Researcher: How can a small protein grip a surface that mixes greasy side chains, flexible charged ones and backbone groups needing hydrogen-bond partners? That is the problem posed by this non-specific protein-tyrosine kinase from Cohnella, possibly just one domain of it.

Target: MANKEKEPRKAFVNGCLASYHNPFSNIAEQYREIRNNIGFAAGGPCRSIAVTSPSDGDGKSTAAVNLAISLTQRGERVLIIDANIRKPMLHYLFEAPLSPGMTEVLVGHSVPSDAIQPTGIENLSLLPGGALLHGATDMTDSQAMNRLLEQAGESFDVLVMDCPSILESSDACSLASKCDGVVLMVSGGRTQRKKALQSKKALDFGKAKLLGVVLNRNKKYAF

Starting minibinder: EDFKEELKEIKEEIKEEFKDYDKEIIELIISLIEDSAKKNNPKGLFYFFFKPISDDILMIIFV

This is the structural model for those sequences.
């Protein structure tokens, strides 16, 4: 369904940041409810949240961003991390540089404090994905990743990790299992049911703490 | 046995609460609950929160 009321590129970016640009909208309220429900599901401190999906293209990055913004609206200092390093999107949404980012930190070319940058949204900082560097994808399951998350946790109240999709990326479950909890984004449909179950089972096998599943029928296609 | 009966009651509540939803969505919700019940803490069945956030977004919480 096309949105005819705004320029396509700006309208798309503004729609992805609905919790910031339209904080009283139904969409923004929905993400605040998701935020609150994560608190119930965690049953304790939840300082890192992975957001993922069964497959690419289902809105997980949009959800990660809006969840992060909702957390800032509760007064928390939030770092959103673009862990989808093969297809990074968050630098585009925040009009920020791609590099340095997570890949440079993981391979030792940068320190977190040099790569983490403001987003223009109060209490929200971004670690972009970084340039696609040789060896960086293997380091997401490493002590370098653990150190990054520990160091970030010293400066931020909550980390939100925008993870790659579970069924199309080998590192998604490893990344998700390093967080205190995981939110799985699912779009409706018969094919998505089978993939959603597959993804839940993969997360369970990797011992990630799945906090909840968000079933999204209002899937926005590229048009 | 009591556990099995409680699961039946939860399924019926889901069908009634989400009766305006597509049957495929209802079946997905039920499948996720059944999978959770088979593999995880039985207490998870009593602490499910099904929160329809809008007509288009539904969050299922596993506890």
């Amino acid at each position: 369904m096309a949105n005819k009321e705004k320029e396509p590129r700006k309208a798309f970016v503004n729609g992805c940041l609905a919790s910031y640009h339209n904080p009283f909208s139904n969409i923004a309220e929905q993400y605040r409810e998701i935020r609150n429900n994560i608190g119930f599901a965690a049953g304790g401190p939840c300082r890192s949240i992975a957001v993922t999906s069964p497959s690419d293209g289902d809105g997980k990055s949009t959800a990660a961003v809006n969840l992060a913004i909702s957390l800032t609206q509760r007064g928390e200092r939030v770092l959103i991390i673009d862990a989808n390093i093969r297809k990074p999107m968050l630098h585009y949404l925040f009009e920020a540089p791609l590099s340095p980012g997570m890949t440079e930190v993981l391979v030792g070319h940068s320190v977190p404090s040099d790569a983490i940058q403001p987003t223009g949204i109060e209490n929200l900082s971004l670690l972009p994905g970084g340039a696609l560097l040789h060896g960086a994808t293997d380091m997401t399951d490493s002590q370098a990743m653990n150190r990054l998350l520990e160091q970030a946790g010293e400066s931020f109240d909550v980390l939100v990790m925008d993870c790659p999709s579970i069924l199309e990326s080998s590192d998604a479950c490893s990344l998700a299992s390093k967080c205190d909890g995981v939110v799985l984004m699912v779009s409706g449909g018969r094919t998505q049911r089978k993939k959603a179950l597959q993804s839940k089972k993969a997360l369970d096998f990797g011992k990630a703490k799945l906090l909840g599943v968000v079933l999204n029928r209002n899937k926005k296609y590229a048009f | 046995e009591d556990f099995k009966e409680e699961l039946k009651e939860i399924k019926e509540e889901i069908k009634e609460e989400f009766k305006d939803y597509d049957k495929e969505i209802i079946e997905l919700i039920i499948s996720l609950i059944e999978d959770s019940a088979k593999k995880n803490n039985p207490k998870g069945l009593f602490y499910f929160f099904f929160k329809p956030i809008s007509d288009d977004i539904l969050m299922i919480i596993f506890v």

Modeller: The starting binder has no reliable placement on it. All structures and effects here are computed, not measured. Each mutant is compared with the baseline, the best design so far, and edits always name binder residues.

Researcher: What does F62Q do, in the binder's second strand?

Modeller: Predicted affinity falls, so the baseline stays. An aromatic ring gives way to a polar amide, but neither version docks convincingly, so contacts cannot say why.

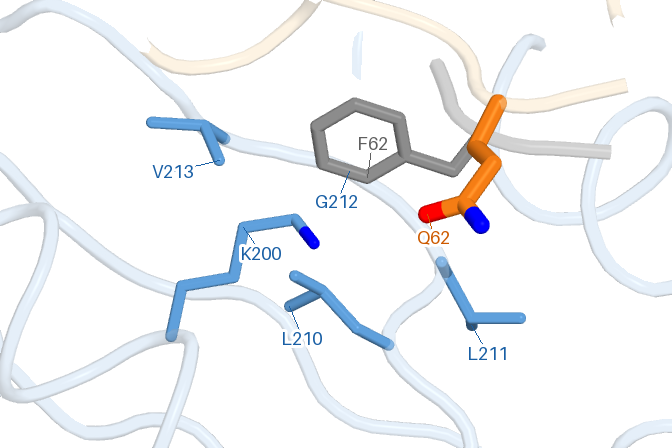
F62Q near target K200 and L210 to V213, with the old side chain gray, the new one orange and target residues blue. Only one of the repeated predictions is pictured each time, with dashes for its possible hydrogen bonds; the text follows the consensus of the predictions, so the two can differ.

Researcher: And D56E+L58Q+F62Y, in that strand and the preceding loop?

Modeller: This is expected to reduce affinity and is dropped. The strand becomes more polar, but placement remains uncertain and no single edit can be blamed.

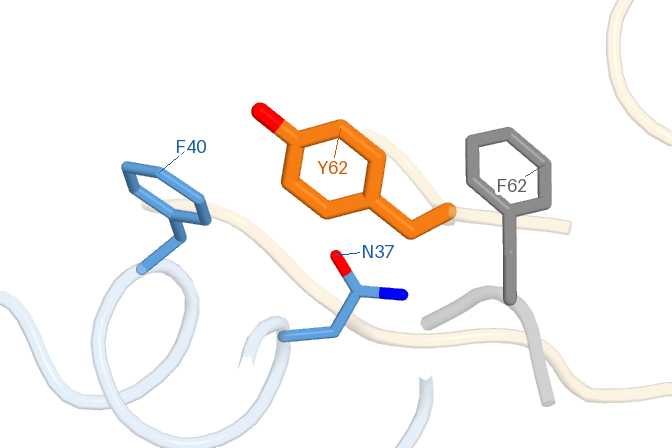
F62Y near target N37 and F40, with the old binder laid onto the new pose.

Researcher: What about E1S+I29L+S36Q, at the N-terminus and in the second helix?

Modeller: The modelled interface improves, and this becomes the baseline. A credible pose emerges, in which Q36 lies against target K200 and hydrogen-bonds to it, while S1 and L29 make no consistent contact. Glutamine's longer reach may help, though the edits are not separated.

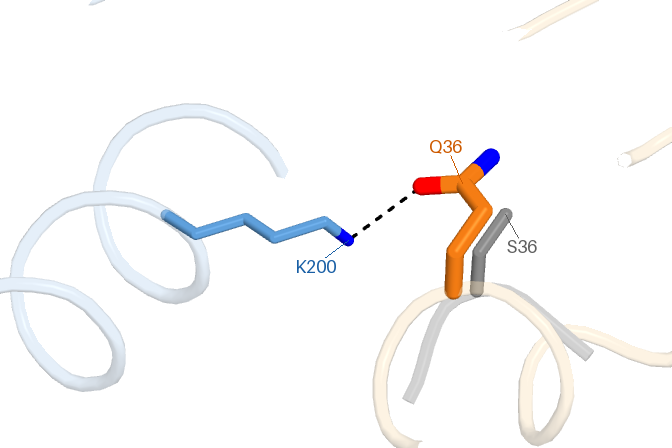
S36Q with target K200.

Researcher: Does L28I, in the same helix, matter?

Modeller: Predicted affinity is essentially unchanged, and the baseline stands. Leucine touches target T191, R193 and A196; isoleucine exchanges A196 for V186, apparently an even trade.

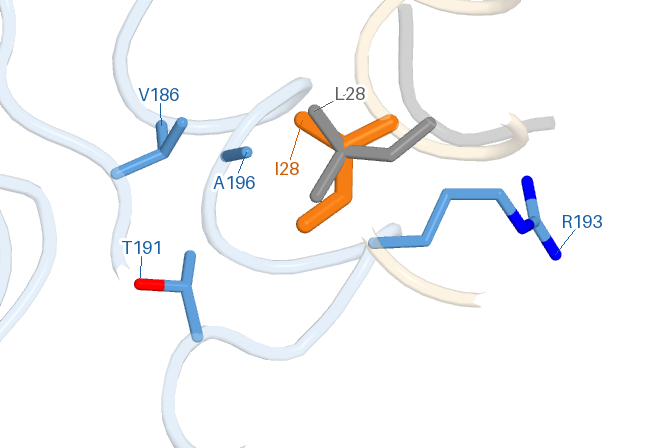
L28I with target V186, T191, R193 and A196.

Researcher: How does L58I+I60L fare in the second strand?

Modeller: Predicted affinity rises, and both edits are kept. Before and after, these positions form backbone hydrogen bonds with target L215 and V213, respectively. Elsewhere, binder F62 gains contact with target L211 and binder S54 hydrogen-bonds to target Q30, while some helix and loop contacts disappear. The strand may simply seat differently.

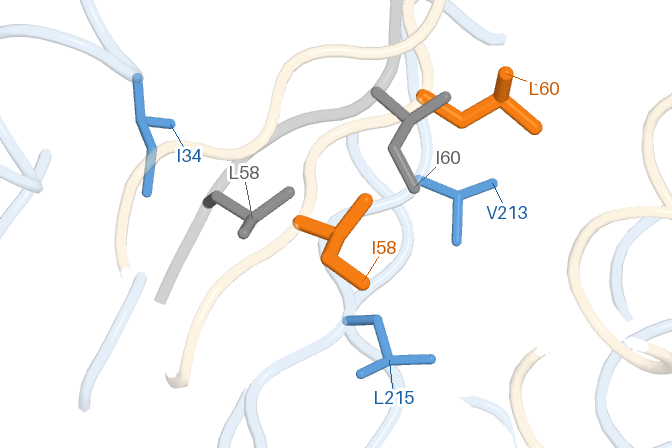
L58I+I60L with target I34, V213 and L215.

Researcher: And F49R, in the first strand?

Modeller: The modelled interface is about as good as before, so the baseline remains. Neither side chain engages the target steadily, which may explain why so different a residue is tolerated.

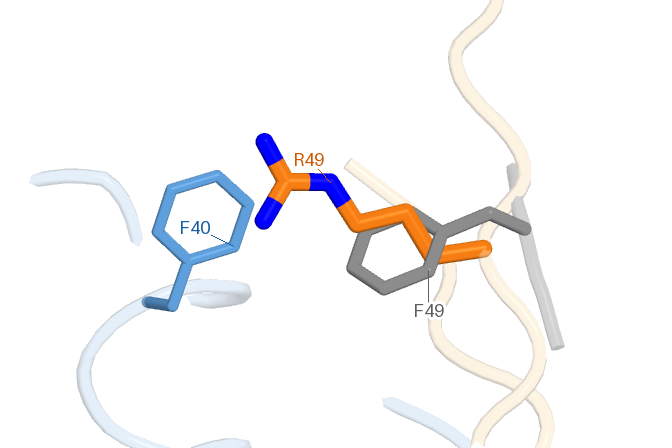
F49R near target F40.

Researcher: What comes of D55S+L60T, in the loop and second strand?

Modeller: The modelled interface deteriorates, and the pair is discarded. T60 keeps the backbone pairing with target V213 and adds a hydrogen bond there. However, S55 only grazes target R217, losing D55's hydrogen bond, and binder F62 leaves target L211. The new bond apparently fails to compensate.

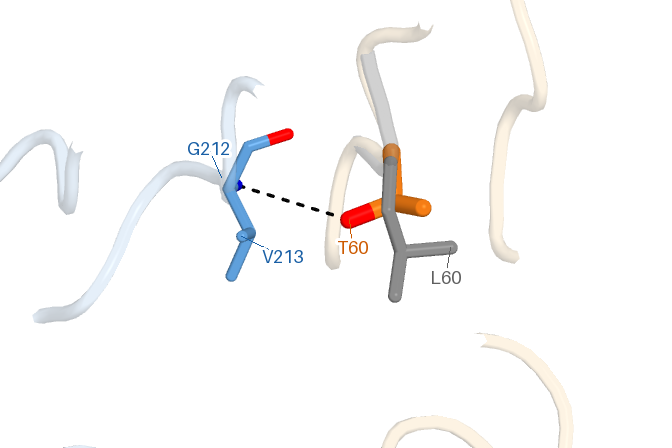
L60T with target G212 and V213.

Researcher: What does F49E do?

Modeller: It is expected to enhance affinity and joins the baseline. Like phenylalanine, glutamate makes no lasting target contact. Binder K51 gains contact with target N37 while other contacts with target Q30 and N37 vanish, leaving the benefit unexplained.

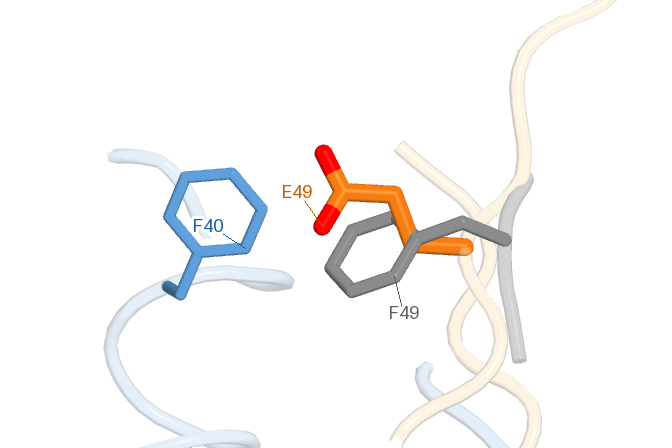
F49E near target F40.

Researcher: And E27Q+S54P+I61L, across the second helix and both strands?

Modeller: Predicted affinity falls sharply, so none is kept. Position 27 still skims target R193, position 54 still meets target Q30, and position 61 shifts from target A41 to N37. Proline removes a backbone hydrogen-bond donor and might distort the first strand, but that is conjecture.

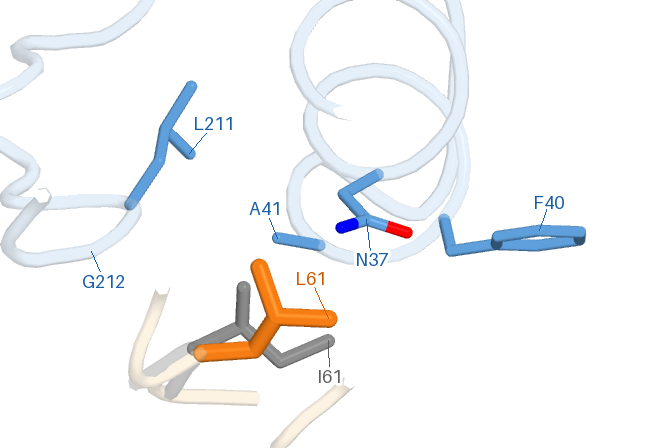
I61L with target N37, F40, A41, L211 and G212.

Researcher: What about L32Q+I61V+F62W, in the second helix and second strand?

Modeller: The modelled interface deteriorates severely, and the baseline holds. There, L32 touches target K200 and V213, I61 touches target A41, and F62 rests against target K200, L210 and G212 while pairing with the L211 backbone. The mutant has no dependable pose. Added polarity at 32, a shorter side chain at 61 or bulk at 62 could each contribute.

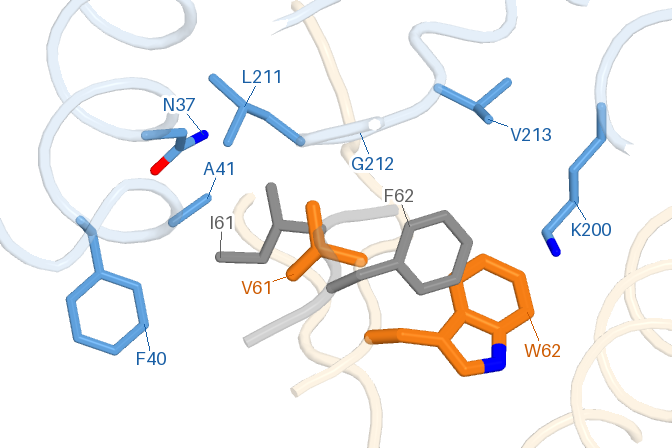
F62W+I61V near target N37, F40, A41, K200 and L211 to V213, with the mutant laid onto the earlier pose.

Researcher: How about L28D+L32F+E49A, in the second helix and first strand?

Modeller: This is expected to reduce affinity greatly and is set aside. Docking becomes uncertain. Baseline L28 touches target R193 and L215, so aspartate would bring charge beside a greasy side chain, while F32 might crowd target V213. Neither explanation is isolated.

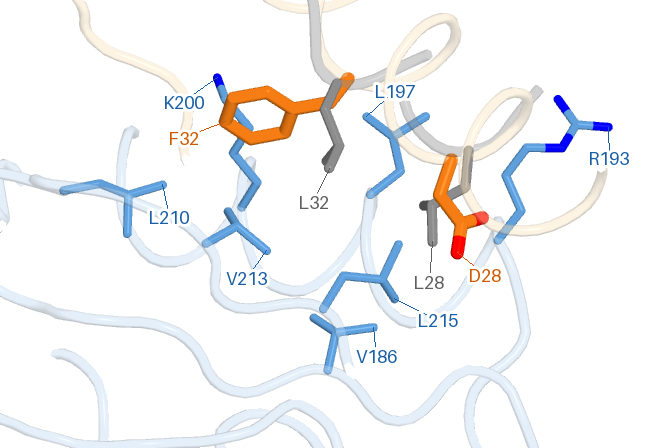
L28D+L32F near target V186, R193, L197, K200, L210, V213 and L215, with the mutant laid onto the earlier pose.

Researcher: And L29V+Q36V+S54D, in those same elements?

Modeller: Predicted affinity falls steeply, and the baseline is retained. Again no trustworthy pose forms. In the baseline, L29 reaches target L215, Q36 hydrogen-bonds to target K200, and S54 touches target Q30. Valine is shorter, suits helices less well and cannot make that bond, which may account for the loss.

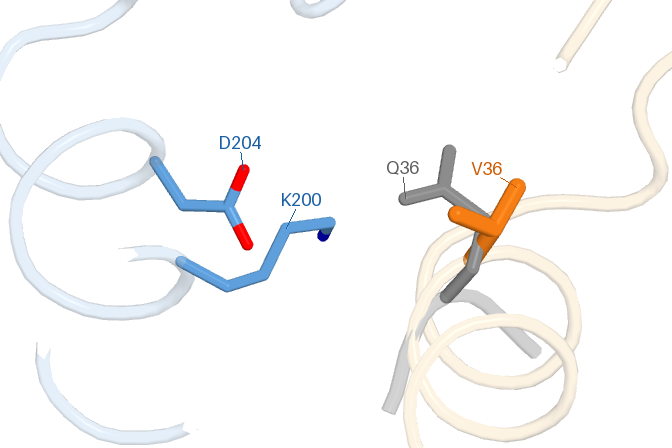
Q36V with target K200 and D204.

Researcher: What happens with D55Q+M59L, in the loop and second strand?

Modeller: The modelled interface deteriorates markedly, so both are dropped. Q55 preserves the backbone hydrogen bond to target R217. M59 touches target I34, N37 and V214, whereas L59 reaches only N37. Despite contacts gained elsewhere, methionine's flexible length may be missed, although the lost charge at 55 could also matter.

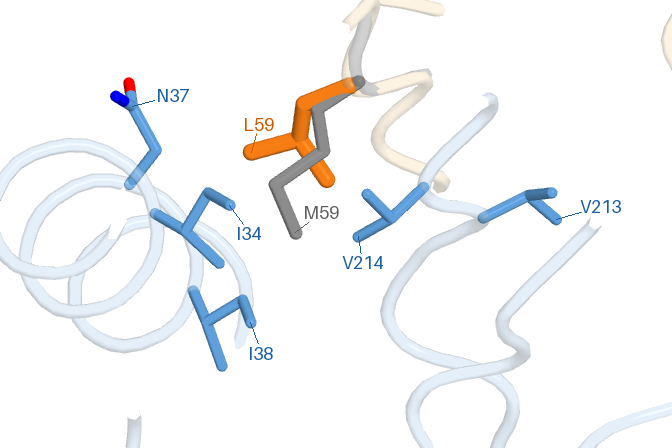
M59L with target I34, N37, I38, V213 and V214.

Researcher: What does L28I do on the present baseline?

Modeller: Predicted affinity rises, and the edit is adopted. Isoleucine retains leucine's contacts with target R193 and L215 and adds V186 and Q192. Binder D56 also gains a salt bridge to target R217, while binder D55 loses its bond there. Since this edit was neutral earlier, its value seems to depend on the intervening strand edits.

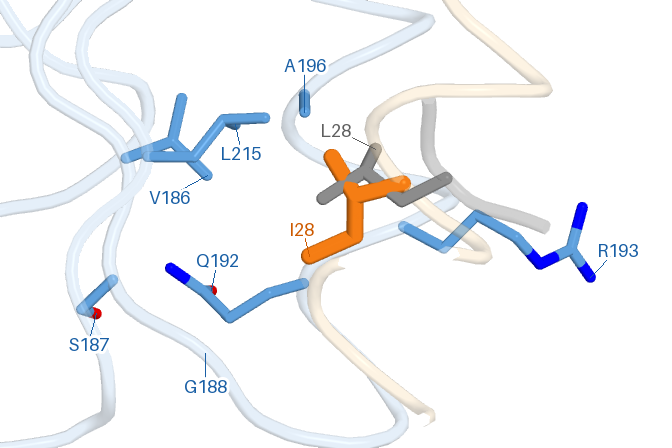
L28I with target V186 to G188, Q192, R193, A196 and L215.

Researcher: And L7I+E12D+S31D, spanning both helices?

Modeller: Predicted affinity holds about level, leaving the baseline in place. Positions 7 and 12 stay clear of the target. D31 adds a salt bridge to serine's contact with target R193, and binder E27 forms one too. The cost of shedding water may offset such charge pairs.

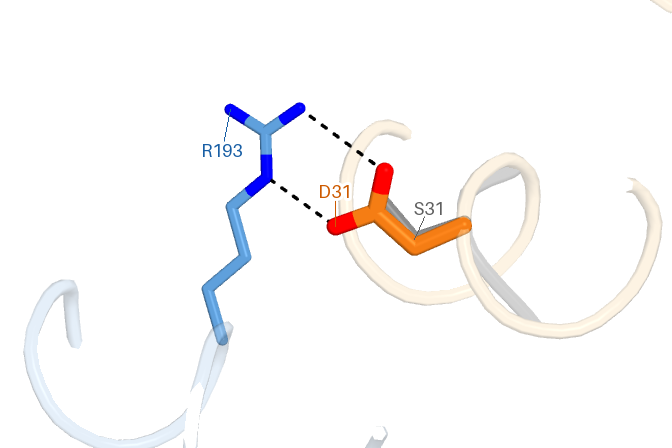
S31D with target R193.

Researcher: What about I25L+K39L+V63L, in the second helix and at the C-terminus?

Modeller: The modelled interface improves, and all are kept. L25 still touches target L215 and N216 but lets go of G188 and R217. L39 stays against target D204 without lysine's salt bridge, and L63, like valine, meets target F40. Binder I58 gains contact with target L215. Better nonpolar fit is plausible, but credit cannot be assigned.

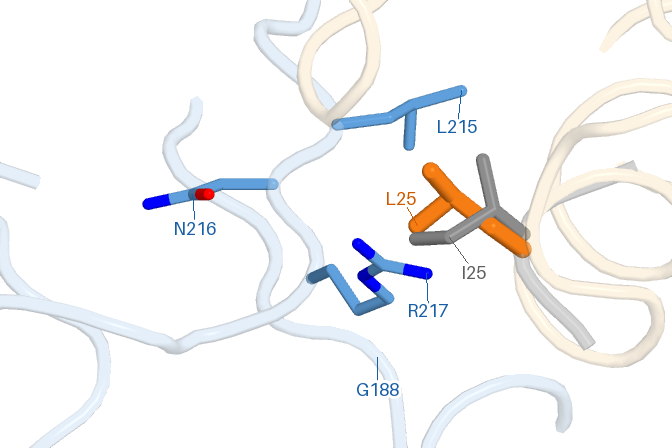
I25L with target G188, L215, N216 and R217.

Researcher: Which design is best overall?

Modeller: That last mutant, with a confidently modelled interface and predicted affinity far above the start. It carries E1S+I25L+L28I+I29L+S36Q+K39L+F49E+L58I+I60L+V63L.

Final binder: SDFKEELKEIKEEIKEEFKDYDKELIEILISLIEDQAKLNNPKGLFYFEFKPISDDIIMLIFL

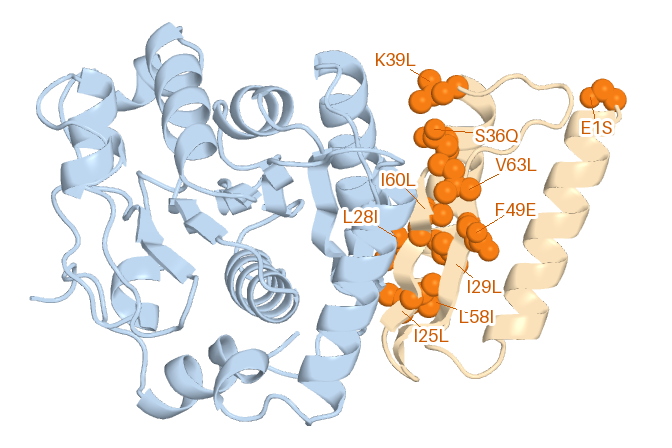
The final complex, with the target pale blue, the binder pale orange and side chains differing from the start as orange spheres.

Researcher: So what does this target want?

Modeller: The predictions favor a strand laid along the target's own, with binder D56, I58, L60 and F62 pairing through their backbones with target R217, L215, V213 and L211. They favor nonpolar side chains on that strand: flexible M59 reaching target I34 and V214, I61 beside target A41, and aromatic F62 against target L210 to V213.

On the adjoining binder helix, aliphatic L25, I28, L29 and L32 cover target V186, A196, V213 and L215. Polar partners face the target's lysines, with binder Q36 hydrogen-bonding to K200 and binder D35 forming salt bridges to K200 and K201.

The predictions discourage polar replacements at binder 28, 32, 58, 60 and 62, larger rings at 32 and 62, and shorter side chains at 29, 36 and 59, though most of that evidence comes from combined edits. An extra salt bridge or hydrogen bond is no guarantee of higher predicted affinity.